# Side-chain swaps in a minibinder against a FeoA domain-containing protein

The target was a FeoA domain-containing protein from Bacillales.

Target sequence: MVLADVKAGISARIVDITQVSALVRRRLIDLDIMEGTVVRIKKILPFGGPYTLEAGGQIIGIRRNEAKQIKVVCE

Starting binder sequence: NNSKPVMSVKEVFEDFMMEANKLLSLFKNGKSDEAISAIEYYYDNSDDKDGRRHYRRLIKAIREDSEEEFVRVVDEHAEDVKKVLEQ

The two are predicted to dock like this:
């Protein structure tokens, strides 16, 4: 499944970030978000806004188009 | 161009307010059907119970021609977003 399918409050493990652009992948890695990282969707922002997620005690927003390209496993 | 794929907390909140103001502008400029259609799209693509409640209230405010209620709902929605982002 992809990160965009994960509901708010649910944790998921990232399994593949190779489908996002190299710049986006570099930014995720700089934020310590990569394959194996567990993230939790905090809120999907209104009005077609970004997904907010928590990883390692920080909150970031990620665009829906990028979230559709990140493969995850829910546990 | 201005769409950032990965955003800071501040950028996320700014993105929210930009869209809210766009919808308000449509409502205020006699394009209520366009505003309602956009909000219905957001409703249909949301699984957030609180978010869906806000969308219904926004549509109701437009149908009742109440700018005051529209702004009140946006302000309540904005406070919820702030709480998520600033914890």

All structures and binding outcomes described here came from computation, not from experimental measurement.

## Ser3 to Gly

Swapping Ser3 to Gly in the binder's N-terminal loop left predicted affinity essentially unchanged. Serine had only grazed target Arg63 and glycine made no lasting contact, so there was apparently little to lose. The starting binder remained the parent sequence.

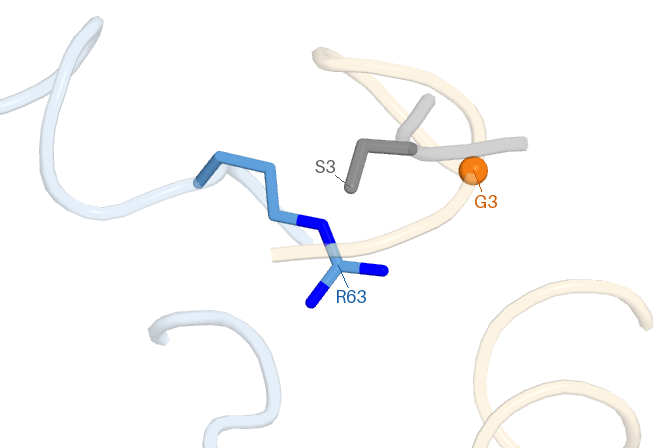
Ser3 to Gly near target Arg63, with the old side chain gray, the new one orange and target residues blue. Dashes in these pictures mark polar contacts in a single prediction; the text goes by what most predictions agree on, which may be fewer bonds.

## Asp47 to Tyr

The Asp47 to Tyr variant matched the parent sequence in predicted affinity and was not kept. This loop residue merely traded a marginal contact with target Lys7 for one with target Arg64.

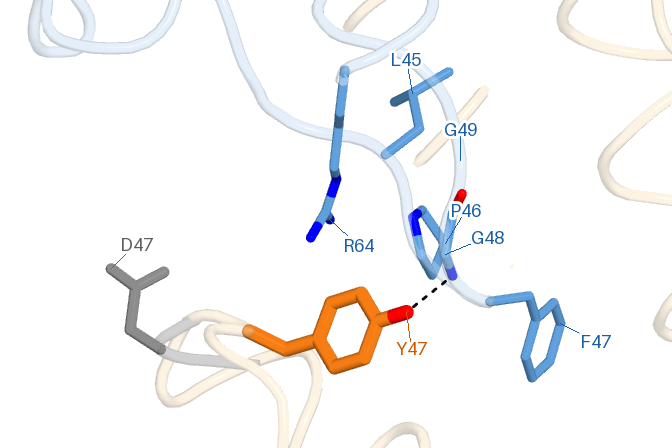
Asp47 to Tyr near target Leu45 to Gly49 and Arg64, with the old binder laid onto the new pose.

## Asp15 to Leu

Changing Asp15 to Leu in helix 1 had no clear effect on predicted binding. A salt bridge to target Arg63 gave way to nonpolar contact with target Pro50, while binder Val12 reached target Thr52 and binder Asp47 paired with target Lys7. The gains may have offset the loss, and Asp15 stayed.

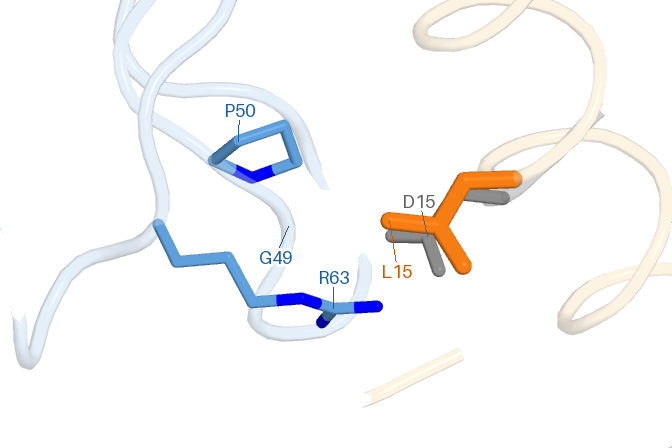
Asp15 to Leu beside target Gly49, Pro50 and Arg63.

## Asp48 to Trp

Predicted affinity held steady with the loop swap Asp48 to Trp. Tryptophan gave up a salt bridge to target Lys43 and instead lay against that lysine and target Pro46, while binder Val6 gained contact with target Leu28. This seemingly even exchange was not adopted.

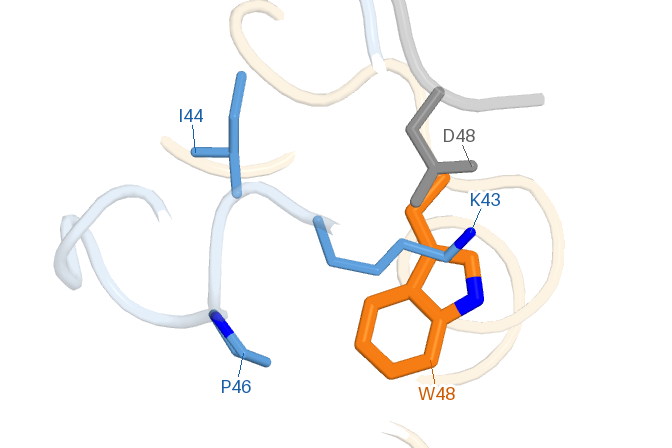
Asp48 to Trp beside target Lys43, Ile44 and Pro46.

## Val6 to Glu

Val6 to Glu, in the N-terminal loop, was predicted to diminish binding and was dropped. Valine had rested against target Arg27, whereas the variant could not be placed reliably. Despite that arginine's positive charge, the nearby nonpolar target residues Val24 and Leu28 probably made this a poor site for a carboxylate.

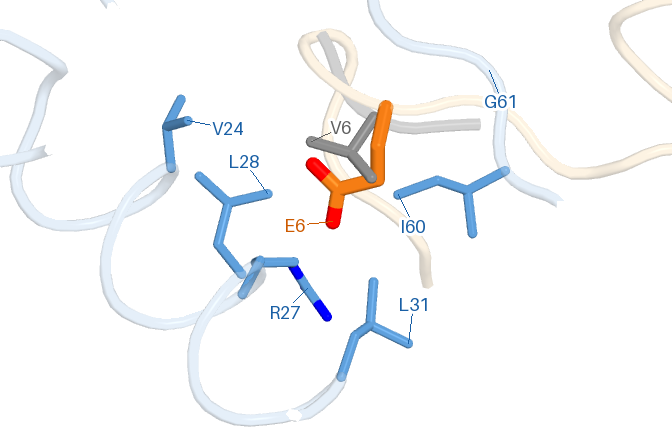
Val6 to Glu among target Val24, Arg27, Leu28, Leu31, Ile60 and Gly61.

## Asp47 to Gln

With Asp47 changed to Gln, predicted affinity was about the same, and the parent sequence stood. The faint contact with target Lys7 disappeared without a steady replacement, suggesting that this loop position contributed little.

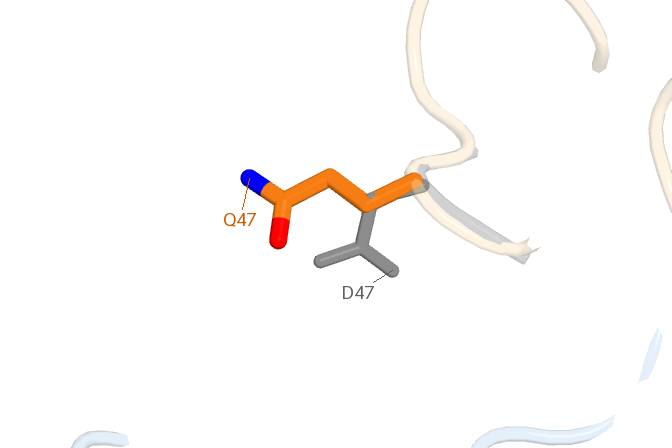
Asp47 to Gln, with the old binder laid onto the new pose and no target residue close enough to draw.

## Val6 to Asp

Predicted affinity was lower for Val6 to Asp, so valine was retained. Its contact with target Arg27 gave way to an uncertain binding mode. Both acidic replacements had now fared poorly, consistent with a preference for a nonpolar side chain.

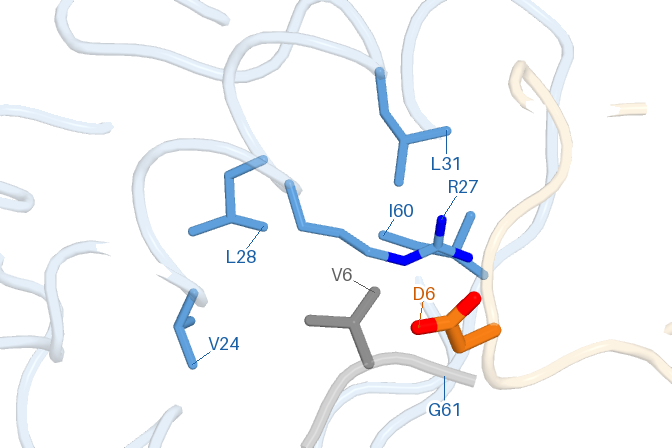
Val6 to Asp, laid onto the earlier design's pose, near target Val24, Arg27, Leu28 and Leu31.

## Asp48 to Ile and Leu85 to Lys

Together, Asp48 to Ile and Leu85 to Lys lowered predicted affinity, and neither was kept. Asp48 had formed a salt bridge with target Lys43, and Leu85, in helix 4, had brushed target Thr52 and Ile59. The variant had no dependable placement, and the lost bridge, the new charge or both could have been responsible.

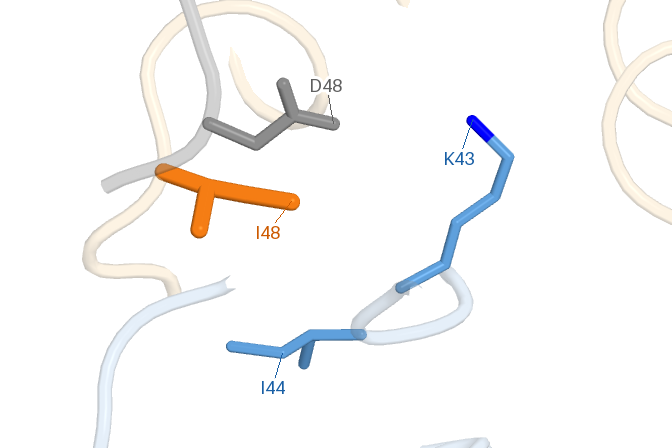
Asp48 to Ile beside target Lys43 and Ile44.

## Ser3 to Leu

Ser3 to Leu made little difference to predicted binding and was set aside. Like serine, leucine only skimmed target Arg63, although binder Val6 gained contact with target Leu28. Side-chain size seemed unimportant at position 3.

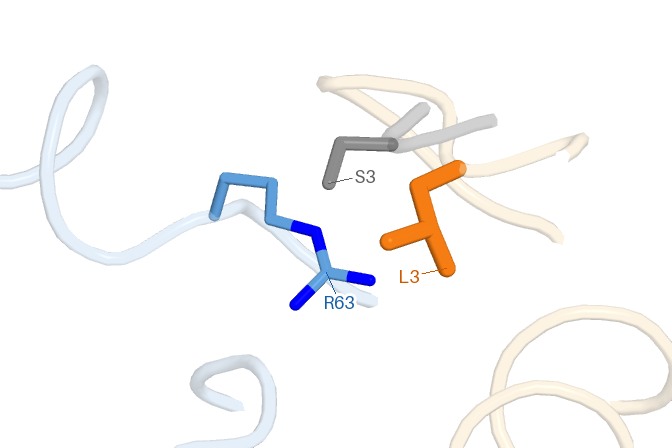
Ser3 to Leu near target Arg63.

## Leu85 to Phe

The Leu85 to Phe variant was level with the parent sequence in predicted affinity. The larger ring turned glancing contacts with target Thr52 and Ile59 into fuller packing, and the contacts did not explain why this brought no benefit. Leucine stayed.

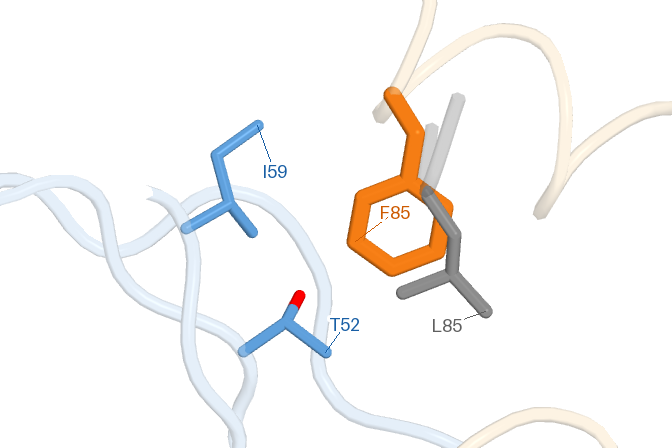
Leu85 to Phe beside target Thr52 and Ile59.

## Met7 to Gly

Trimming Met7 to Gly was predicted to diminish binding. This loop methionine had nestled against target Pro50, Gly61 and Arg63, with a backbone hydrogen bond to Gly61. The variant could not be positioned with confidence and was discarded; glycine probably removed packing and loosened the loop.

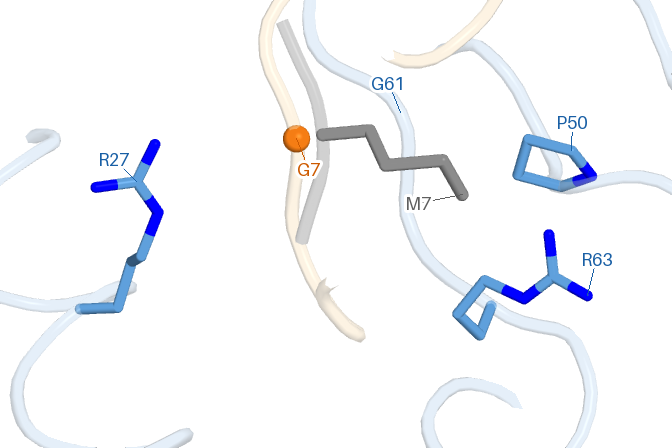
Met7 to Gly among target Arg27, Pro50, Gly61 and Arg63.

## Val9 to Pro and Tyr42 to Phe

Combining Val9 to Pro with Tyr42 to Phe gave higher predicted affinity, and this variant became the parent sequence. Both positions kept their target partners: Ile59 for residue 9 in helix 1, and Phe47 and Gly48 for residue 42 in helix 2. Binder Val12 gained contact with target Thr52 and binder Asp47 bridged to target Lys7, while binder Val81 lost target Pro46. Proline may have stiffened the start of its helix, or removing the hydroxyl may have suited a nonpolar patch, but neither swap was tested alone.

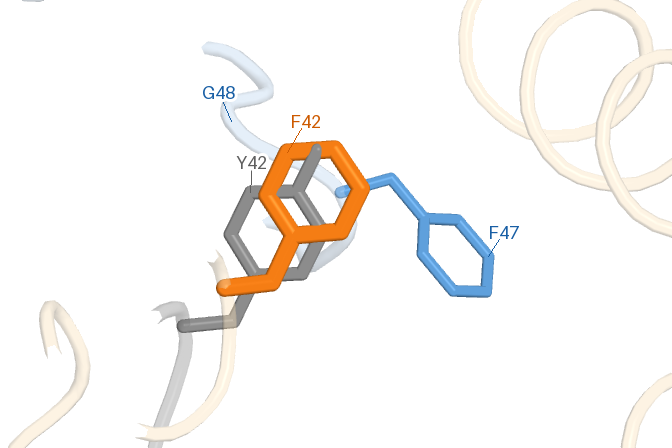
Tyr42 to Phe beside target Phe47 and Gly48.

## Lys4 to Tyr and Met7 to Asn

Pairing Lys4 to Tyr with Met7 to Asn gave far lower predicted affinity, and both were rejected. Lys4 had made a backbone hydrogen bond with target Arg63, and Met7 had engaged target Pro50, Gly61 and Arg63. No reliable binding mode emerged. Losing methionine was a plausible cause, given the glycine variant, but the tyrosine could also have contributed.

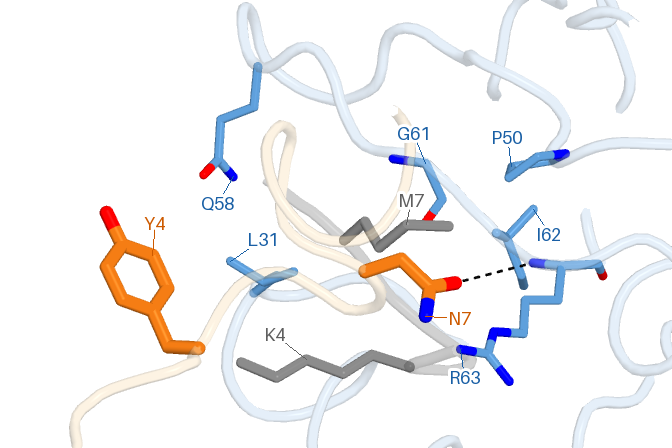
Met7 to Asn and Lys4 to Tyr near target Leu31, Pro50, Gly61 and Arg63.

## Phe42 to Leu and Asp48 to Glu

Predicted affinity fell with Phe42 to Leu plus Asp48 to Glu, leaving the parent sequence in place. Leucine still met target Phe47 but lost target Gly48. Aspartate had only a light contact with target Lys43 in this parent, and glutamate merely grazed target Ala8, Lys43 and Ile44. A flat ring may have covered the target loop better, though the two effects were not separated.

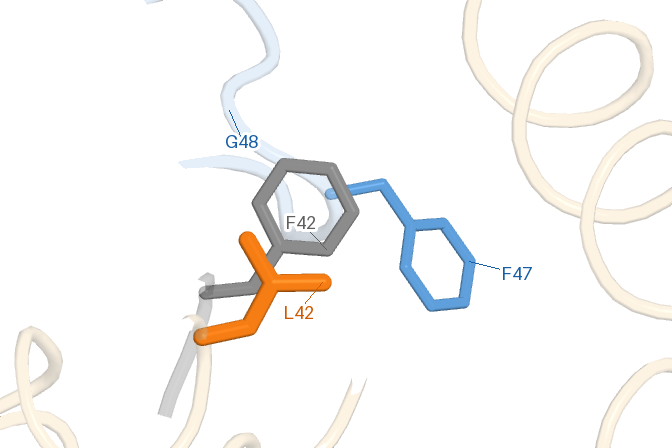
Phe42 to Leu beside target Phe47 and Gly48.

## His77 to Met

His77 to Met, in helix 4, was predicted to boost binding and entered the parent sequence. Histidine had contacted target Pro46, whereas methionine also reached target Phe47. Contact with target Thr52 passed from binder Val12 to binder Val84. A flexible, nonpolar side chain probably fitted the two target rings better than the polar imidazole.

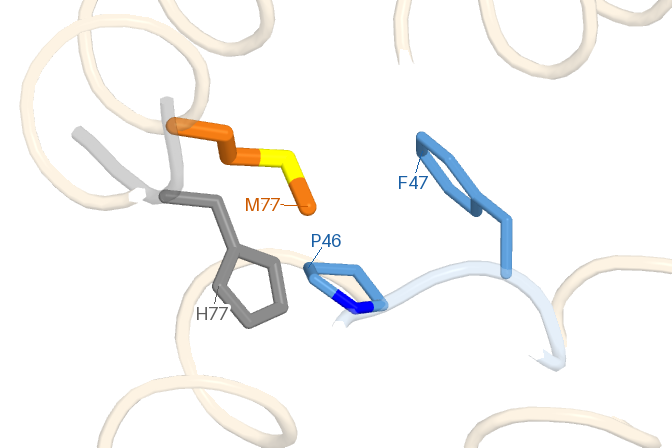
His77 to Met beside target Pro46 and Phe47.

## Pro5 to Ile and Leu23 to His

The variant carrying Pro5 to Ile and Leu23 to His showed no appreciable shift in predicted affinity and was not kept. Isoleucine preserved the loop's contacts with target Val24 and Glu66 and its backbone hydrogen bond to target Arg63, and added packing against that arginine. In helix 1, histidine met target Phe47 as leucine had.

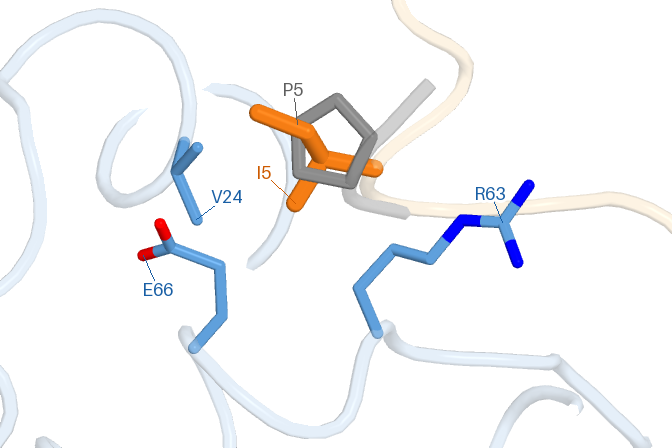
Pro5 to Ile among target Val24, Arg63 and Glu66.

## Leu23 to Phe

Leu23 to Phe neither raised nor lowered predicted affinity noticeably, so leucine remained. Both side chains leaned on target Phe47, suggesting a tolerant position. A new salt bridge between binder Glu11 and target Arg27 brought no net gain.

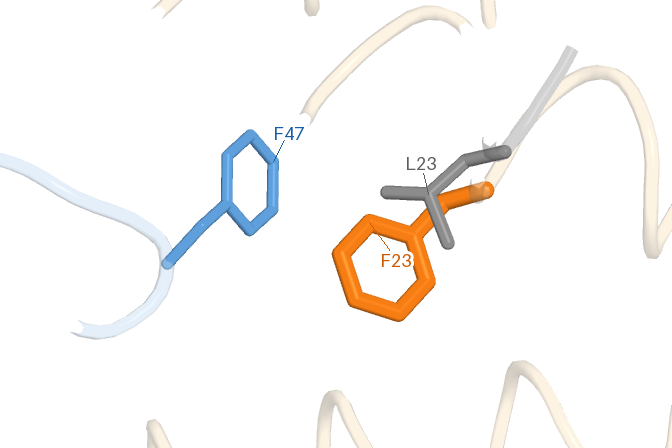
Leu23 to Phe beside target Phe47.

## Val81 to Tyr

For Val81 to Tyr, in helix 4, predicted affinity was lower, and the swap was dropped. Tyrosine contacted target Leu45 as valine had, while contact with target Thr52 moved from binder Val84 back to binder Val12. The bulky ring may have nudged the helix, but the contacts offered no clear explanation.

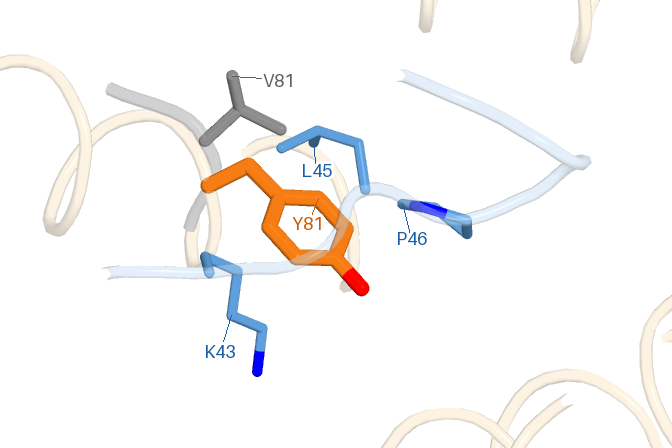
Val81 to Tyr near target Lys43, Leu45 and Pro46.

## Gly51 to Asp

Gly51 to Asp, in helix 3, was predicted to boost binding greatly and was carried forward. Glycine had made no steady contact, whereas aspartate formed a salt bridge with target Lys43 and sat against target Pro46. The gain probably came from adding charge pairing and packing at a previously unused position.

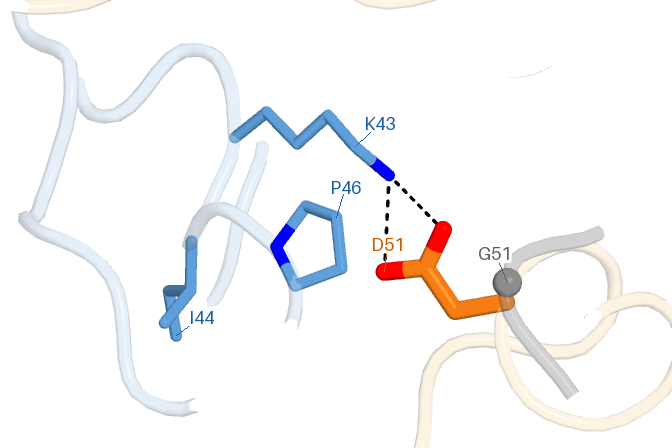
Gly51 to Asp beside target Lys43, Ile44 and Pro46.

## Val9 to Pro, Tyr42 to Phe, Gly51 to Asp and His77 to Met

The best variant overall carried these four swaps. Its predicted affinity was far higher than that of the starting binder, and its interface was modelled with confidence.

Final binder sequence: NNSKPVMSPKEVFEDFMMEANKLLSLFKNGKSDEAISAIEYFYDNSDDKDDRRHYRRLIKAIREDSEEEFVRVVDEMAEDVKKVLEQ

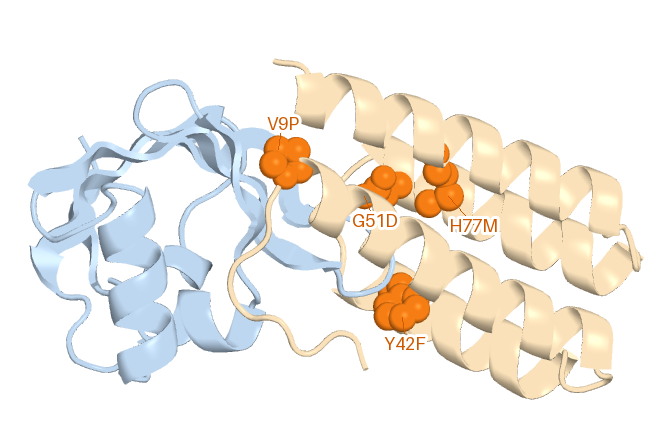
The whole final complex, with the target pale blue, the binder pale orange and the side chains that differ from the start as orange spheres.

The predictions favored a largely nonpolar cradle around target Leu45, Pro46 and Phe47. It included binder aromatics at positions 16, 42 and 55, methionine at 77, leucine at 58 and valines at 12 and 81. At its edge, they favored aspartate at binder position 51, paired with target Lys43.

A second anchor was the binder's N-terminal loop, with backbone hydrogen bonds to target Gly61 and Arg63 and nonpolar side chains at positions 6 and 7. Nearby, binder Pro9 met target Ile59, although its predicted benefit was seen only together with Phe42.

Binder positions 3, 15, 23 and 47 tolerated the swaps tried. The predictions argued against an acid at position 6, loss of the methionine at 7 and tyrosine at 81. With less certainty about the individual swaps, they also disfavored Ile48 with Lys85, and Leu42 with Glu48.